The target is an MPN domain-containing protein from Bacteroidota; the sequence here may be just one domain of it. Its site consists of β-strands with neighbouring helices and loops, which a 90-residue minibinder meets mainly through its first helix and first strand.

Target: MPIRKSGAVDCRGDVCDPRLIFQTAILAHASSIILSHSHPSGNTKPSAADISLTKRMVEPGRLLEIQVLDHLIITVDGCTSMADDGLM

Starting binder: RRLRRRIKKALLKAFKFALKEKKKRRVLIIIQPSEEETIEEVIKIAKRIIREILKSEGLTIDPEEVEIRYEKIGGRGIIPLVLPFRPGKR

Every structure and effect described here comes from a computer prediction of the interface, not from measurement. Each variant is made from the best design so far, the baseline, and compared with it.

## Variant 1: Helix and strands

What happens with K9R in the binder's first helix, R25M in its first strand, and R76P and I78E in its third?

Result: The set is predicted to be harmful. In the baseline, binder Lys9 rests on target Cys79, while the other three only graze the target. The variant cannot be placed reliably. Proline or a new charge may disturb the third strand, but no replacement is tested alone.

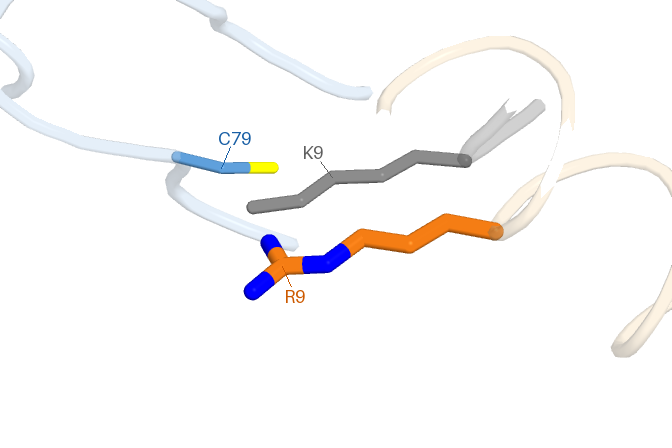
K9R near target Cys79, with the variant laid onto the earlier pose; the old side chain is gray, the new one orange and target residues blue. Throughout, dashed lines are the polar contacts of just the one model drawn; the description keeps to bonds found in a majority of the models.

## Variant 2: Proline in a strand

How does the first strand take Q32P?

Result: The variant is predicted to bind more weakly. Binder Gln32 lies against target Val15 and His37, hydrogen-bonds to the Asp14 backbone and pairs its own backbone with Ser36. With proline, no dependable arrangement emerges. Proline lacks a backbone NH and fits strands poorly, which may spoil that pairing.

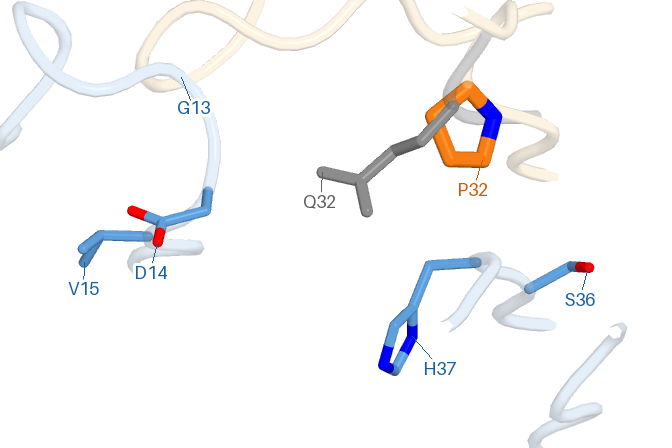
Q32P with target Asp14, Val15, Ser36 and His37.

## Variant 3: Similar side chains

Do the conservative replacements R2K, R26K and Q32N make a difference?

Result: Together they are expected to hurt. In the baseline helix, Arg2 touches target Val76; in the strand, Arg26 hydrogen-bonds to the target backbone at Ala28 and His29, and Gln32 at Asp14. Lysine offers fewer hydrogen-bond donors and asparagine less reach, possible explanations that the variant's uncertain placement leaves open.

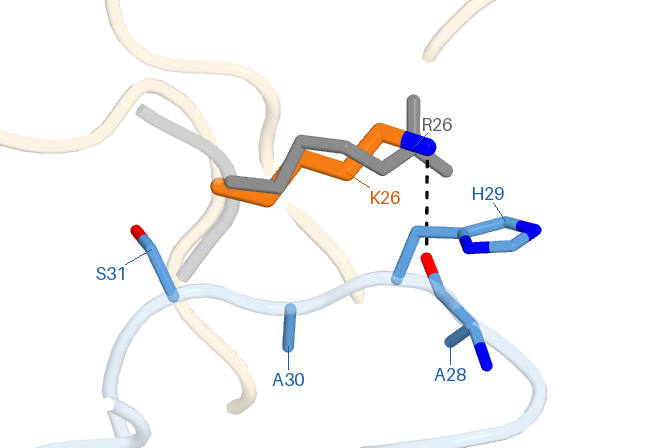
R26K beside target Ala28 through Ser31.

## Variant 4: Tyrosines and an acid

What follows from combining F17Y, L28Y and Q32E?

Result: Weaker binding is predicted. Binder Phe17, on the helix, meets target Leu69, and binder Leu28, on the strand, nestles against target Thr24, Ala25 and Ile33. The variant has no trustworthy pose. Tyrosine might crowd these spots, and binder Glu32 might repel target Asp14.

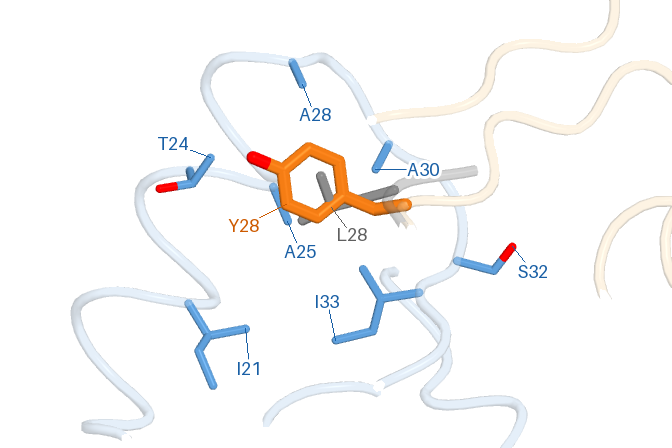
L28Y with target Ile21, Thr24, Ala25 and Ile33.

## Variant 5: Methionine at position 6

What does R6M do in the first helix?

Result: This variant is predicted to bind far more tightly, and it becomes the baseline. Binder Arg6 touches only target Ile74, whereas Met6 also reaches target Ser36, His37 and Ser38. A flexible, uncharged side chain probably settles here more easily than a charge that needs water. Nearby, binder Arg5 gains a hydrogen bond to the target's Thr75 backbone, although some contacts elsewhere lapse.

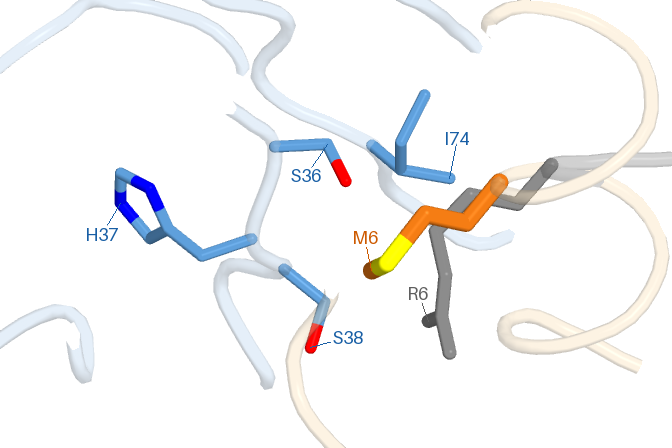
R6M with target Ser36, His37, Ser38 and Ile74.

## Variant 6: Positions 9, 32 and 80

How does the binder fare with K9R, Q32F and P80L?

Result: The combination is predicted to be helpful, and all three are carried forward. Binder Phe32 gives up glutamine's hydrogen bonds to target Ser38, keeps His37, and adds Val15 and backbone pairing with Ser36. On the binder's third strand, Leu80 now reaches target Thr24, while binder Arg9 covers target Ile74 and Cys79 just as lysine does. Added nonpolar contact is a plausible cause, though the credit cannot be divided.

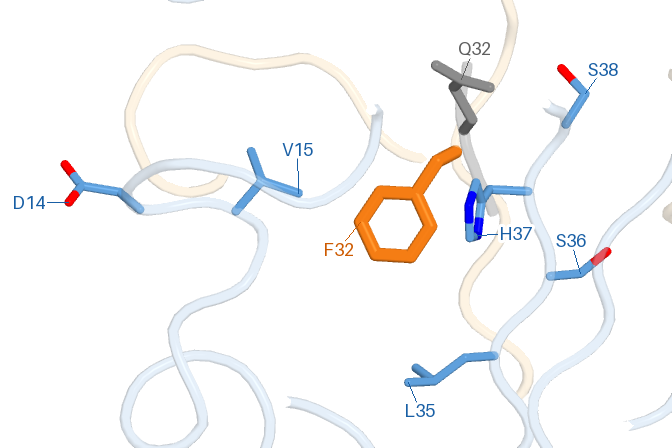
Q32F with target Val15, Ser36, His37 and Ser38.

## Variant 7: Methionine at position 31

What is the effect of I31M in the first strand?

Result: It is expected to hurt a great deal. Both side chains only brush target Ser36, and binder Met6 loses its backbone hydrogen bond to that residue. The contacts hardly explain so large an effect; perhaps β-branched isoleucine helps hold the strand in shape.

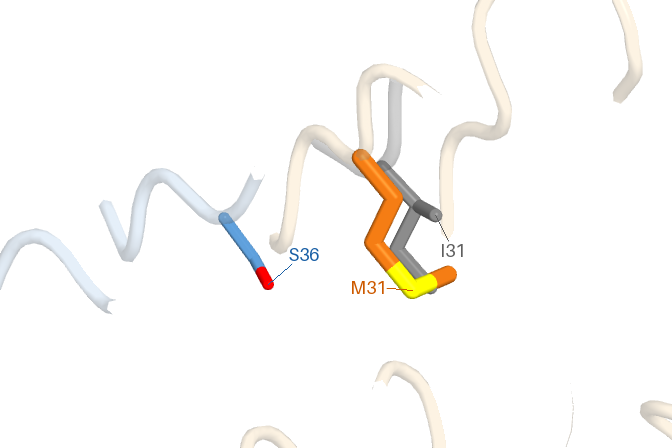
I31M near target Ser36.

## Variant 8: Earlier residues revisited

What if M6R, R9K and F32Q restore the starting residues at these positions?

Result: The variant is predicted to bind much more weakly. Binder Arg6 keeps only target Ile74, losing Ser36 through Ser38. Binder Gln32 gives up target Val15 and the Ser36 pairing in favor of Gly13 and Asp14, and binder Lys9 trades target Ile74 for Leu72. This agrees with variants 5 and 6 without isolating any replacement.

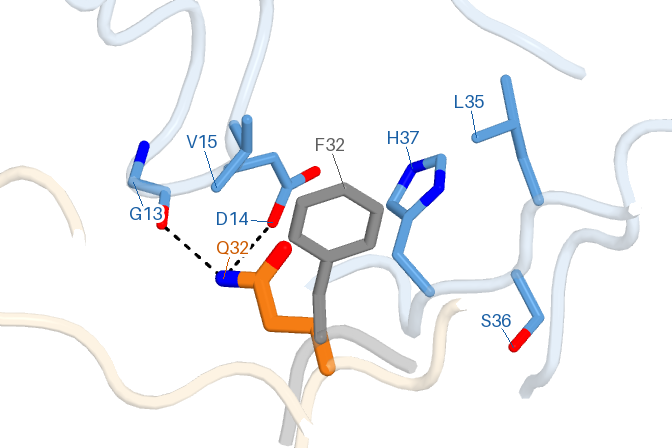
F32Q with target Gly13, Asp14, Val15, Ser36 and His37.

## Variant 9: Nonpolar replacements

Where do R9M, K13F and F32L lead?

Result: They are predicted to be very harmful. On the helix, binder Lys13 forms salt bridges with target Asp70 and Asp84 and a hydrogen bond with Ser81. Phenylalanine touches target Leu72 and Ser81 but can make none of those bonds, a likely cost. Binder Leu32 also loses target Val15, while binder Met9 retains arginine's partners.

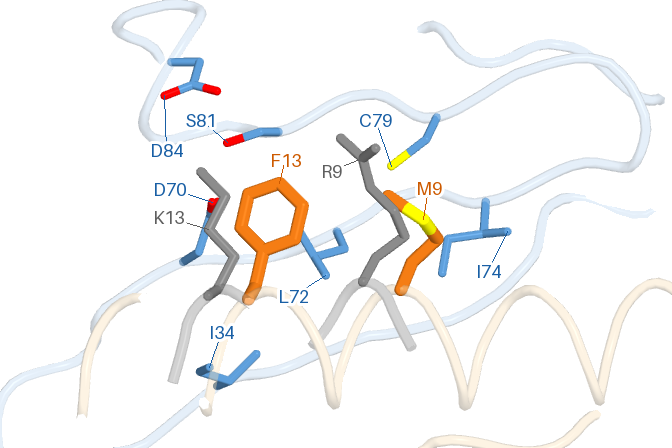
K13F and R9M with target Asp70, Leu72, Ile74, Cys79, Ser81 and Asp84.

## Variant 10: Histidine at position 10

How does the helix respond to A10H?

Result: Much weaker binding is predicted. Binder Ala10 skims target Ile34, Ser36 and Leu72. Histidine hydrogen-bonds to target Ser36 and presses on Leu72 and Ile74, but binder Arg5 and Met6 lose hydrogen bonds, and Met6 loses target His37. The ring may wedge the helix away, making its own contacts at its neighbours' expense.

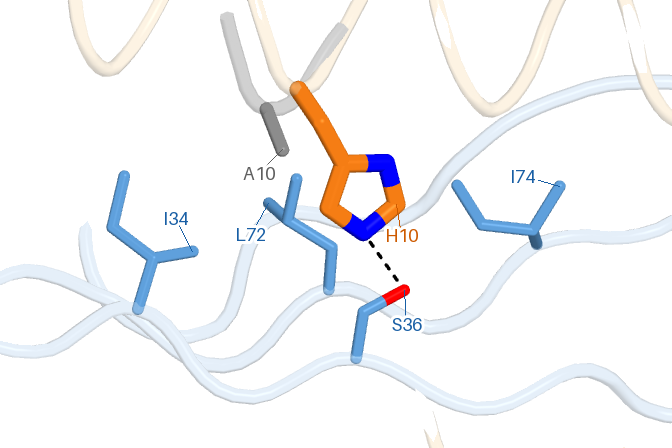
A10H among target Ile34, Ser36, Leu72 and Ile74.

## Variant 11: Size and charge

What comes of R2Q and F17W in the helix, with V27I and L28K in the strand?

Result: This set is expected to hurt severely. In the baseline, Arg2 contacts target His39, Thr75 and Val76, Phe17 meets target Leu69, Val27 meets target Ile34, and Leu28 meets target Thr24 and Ala25. No convincing complex is found for the variant. A charge in leucine's largely nonpolar seat is one suspect, and added bulk is another.

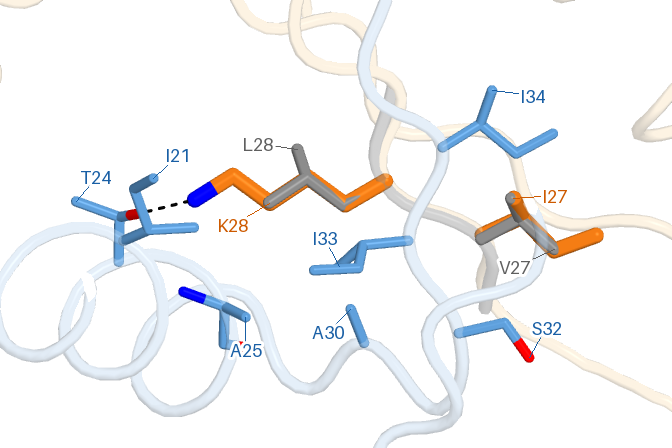
L28K and V27I with target Thr24, Ala25, Ser32 and Ile34.

## Variant 12: Helix, strand and loop

What do R2M, A10S, R25L and K89P do together?

Result: They are expected to help, and all four enter the baseline. Binder Met2 drops arginine's hydrogen bond to the target's His39 backbone, adds Ile74 and keeps Thr75 and Val76. Binder Ser10 hydrogen-bonds to target Ser36 with far less bulk than histidine. The binder's Leu25 has only glancing contact, and its loop residue Pro89 has none that lasts. The helix replacements look the likelier contributors, but neither is isolated.

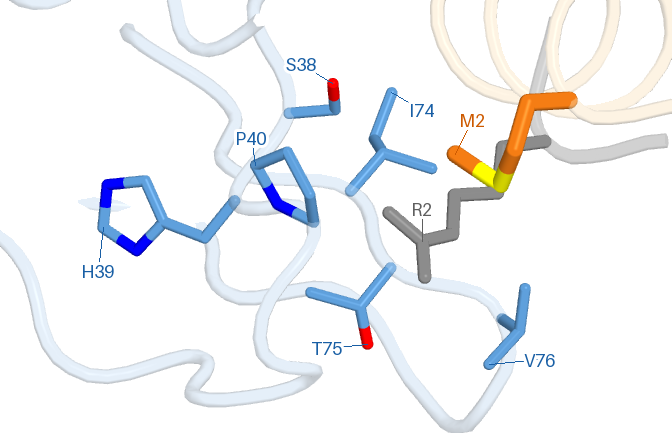
R2M with target His39, Ile74, Thr75 and Val76.

## Variant 13: Rings and polar groups

How do M2Y, S10W, L25N and L28T affect the complex?

Result: The variant is predicted to bind far more weakly. The binder shifts: its Trp10 lacks serine's bond to target Ser36, and its Thr28 pairs with target Ser31 instead of Ser32 and Ile34. Binder Tyr2 keeps methionine's partners, while Asn25 has no lasting contact. Tryptophan's bulk, the loss of leucine, or both may push the strand out of register.

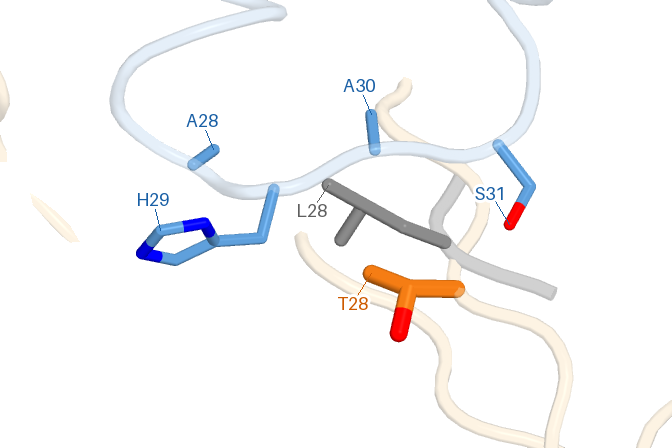
L28T near target Ala30 and Ser31, with the old binder laid onto the new pose.

## Variant 14: Tyrosine at position 26

What does R26Y change in the first strand?

Result: The replacement is predicted to be harmful. Tyrosine preserves backbone pairing with target Ser31 and Ser32 and contact with Ala30, but loses His29 and the hydrogen bond to the Ala28 backbone. Arginine's long reach and hydrogen-bond donors seem better suited to this end of a target helix.

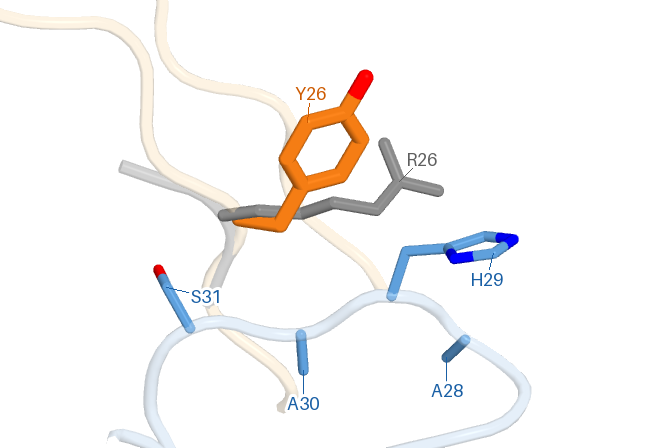
R26Y beside target Ala28, His29, Ala30 and Ser31.

## Variant 15: Methionine at position 30

And I30M, in the middle of that strand?

Result: It is predicted to be harmless, with no clear gain, so the baseline keeps Ile30. Methionine holds the same contacts with target Ile21 and Leu35 and the same backbone pairing with Ile34 and Ser36, and adds Thr24. Either nonpolar side chain apparently serves this patch.

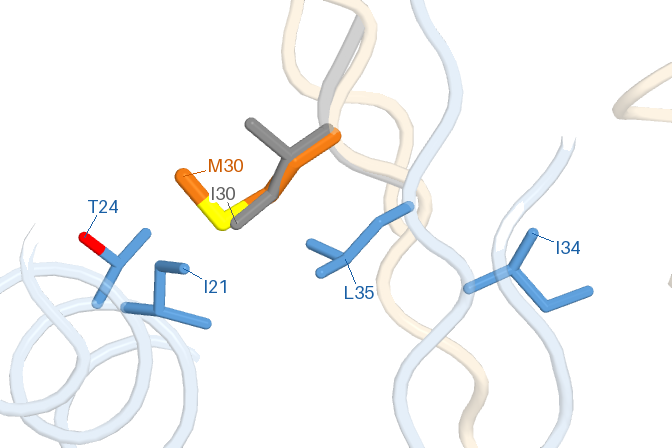
I30M with target Ile21, Thr24, Ile34 and Leu35.

## Variant 16: Glutamate at position 19

What should we expect of L19E in the first helix?

Result: The variant is predicted to bind more weakly. Neither side chain stays in touch with the target, so direct contacts offer no explanation. Binder Arg26, Ile30 and Phe32 lose target Ala30, Ile21 and Cys16 respectively, suggesting an indirect effect through the binder's own fold.

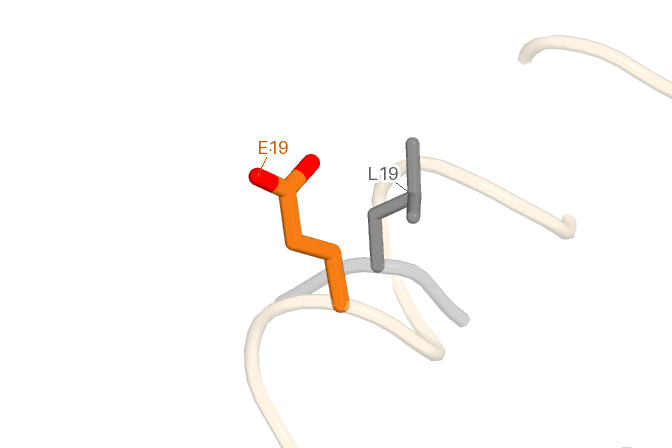
L19E, with no target residue close enough to be drawn.

## Variant 17: Asparagine at position 27

How does V27N play out in the first strand?

Result: It is predicted to be strongly harmful. Valine leans on target Ile34, whereas asparagine hydrogen-bonds to target Ser32 instead. Binder Ser10 also loses its bond to target Ser36, and binder Ile30 its contact with target Ile21. The new polar bond apparently cannot replace a nonpolar, strand-favoring side chain.

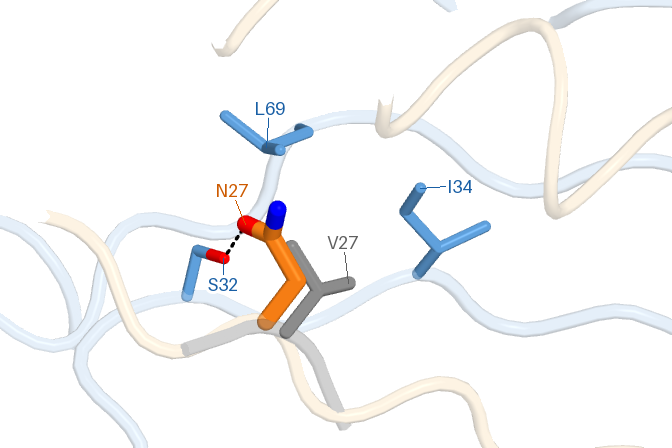
V27N with target Ser32, Ile34 and Leu69.

## Variant 18: Branched side chains and a loop

What about V27I and I31L in the strand, with R86S in a loop?

Result: These are expected to hurt, and the baseline stands. Binder Ile27 keeps target Ile34 and adds Leu69. Binder position 31 still only grazes target Ser36, and position 86 has no stable contact before or after. Binder Arg26 loses target Ala30, but other contacts appear, so the cause is unclear. Losing β-branching at position 31 would fit variant 7.

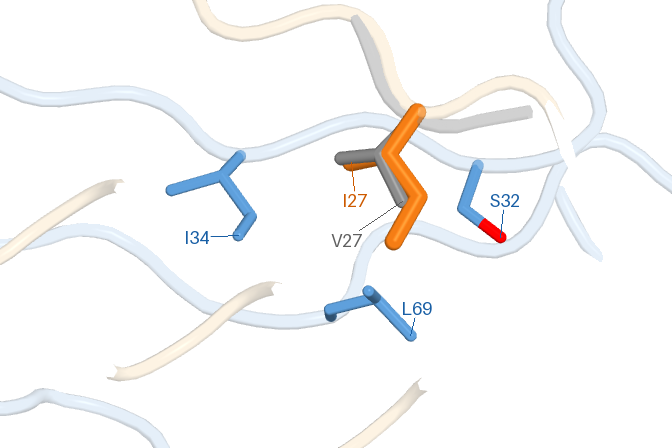
V27I with target Ser32, Ile34 and Leu69.

## What this target wants

The best design is variant 12, which carries R2M, R6M, K9R, A10S, R25L, Q32F, P80L and K89P. Its interface is modelled with confidence, and it is predicted to bind far more tightly than the start.

Final binder: RMLRRMIKRSLLKAFKFALKEKKKLRVLIIIFPSEEETIEEVIKIAKRIIREILKSEGLTIDPEEVEIRYEKIGGRGIILLVLPFRPGPR

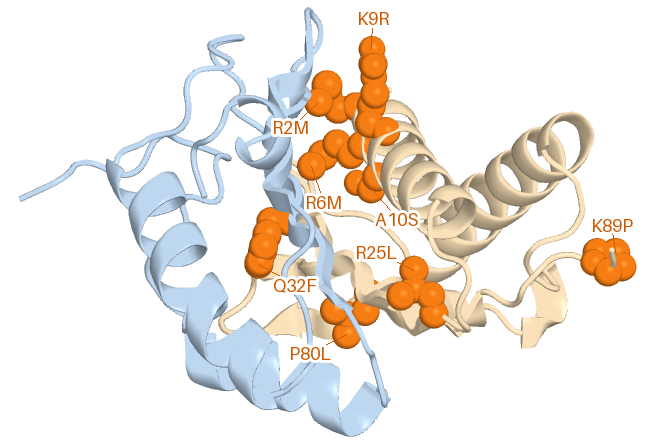
The whole final complex, with the target pale blue, the binder pale orange and side chains that differ from the start as orange spheres.

The predictions favor a binder strand whose positions 26, 28, 30 and 32 pair with the target backbone from Ser31 to Ser36. Arginine at 26 suits the backbone of target Ala28. The rest is best kept nonpolar: valine at 27 against target Ile34, leucine at 28 against target Thr24 and Ala25, isoleucine or methionine at 30 against target Ile21 and Leu35, and phenylalanine at 32 against target Val15, Cys16 and His37.

On the binder's helix, the clearest preference is methionine at 6, beside target His37, Ser38 and Ile74. Combined replacements also support methionine at 2, a small serine at 10 facing target Ser36, and lysine at 13 for target Asp70 and Asp84.

The predictions disfavor proline at binder position 32, bulky rings at 10, tyrosine at 26 and asparagine at 27, and probably the loss of Lys13's charge. They also favor keeping binder Leu19 and Ile31, which matter despite having little or no contact with the target.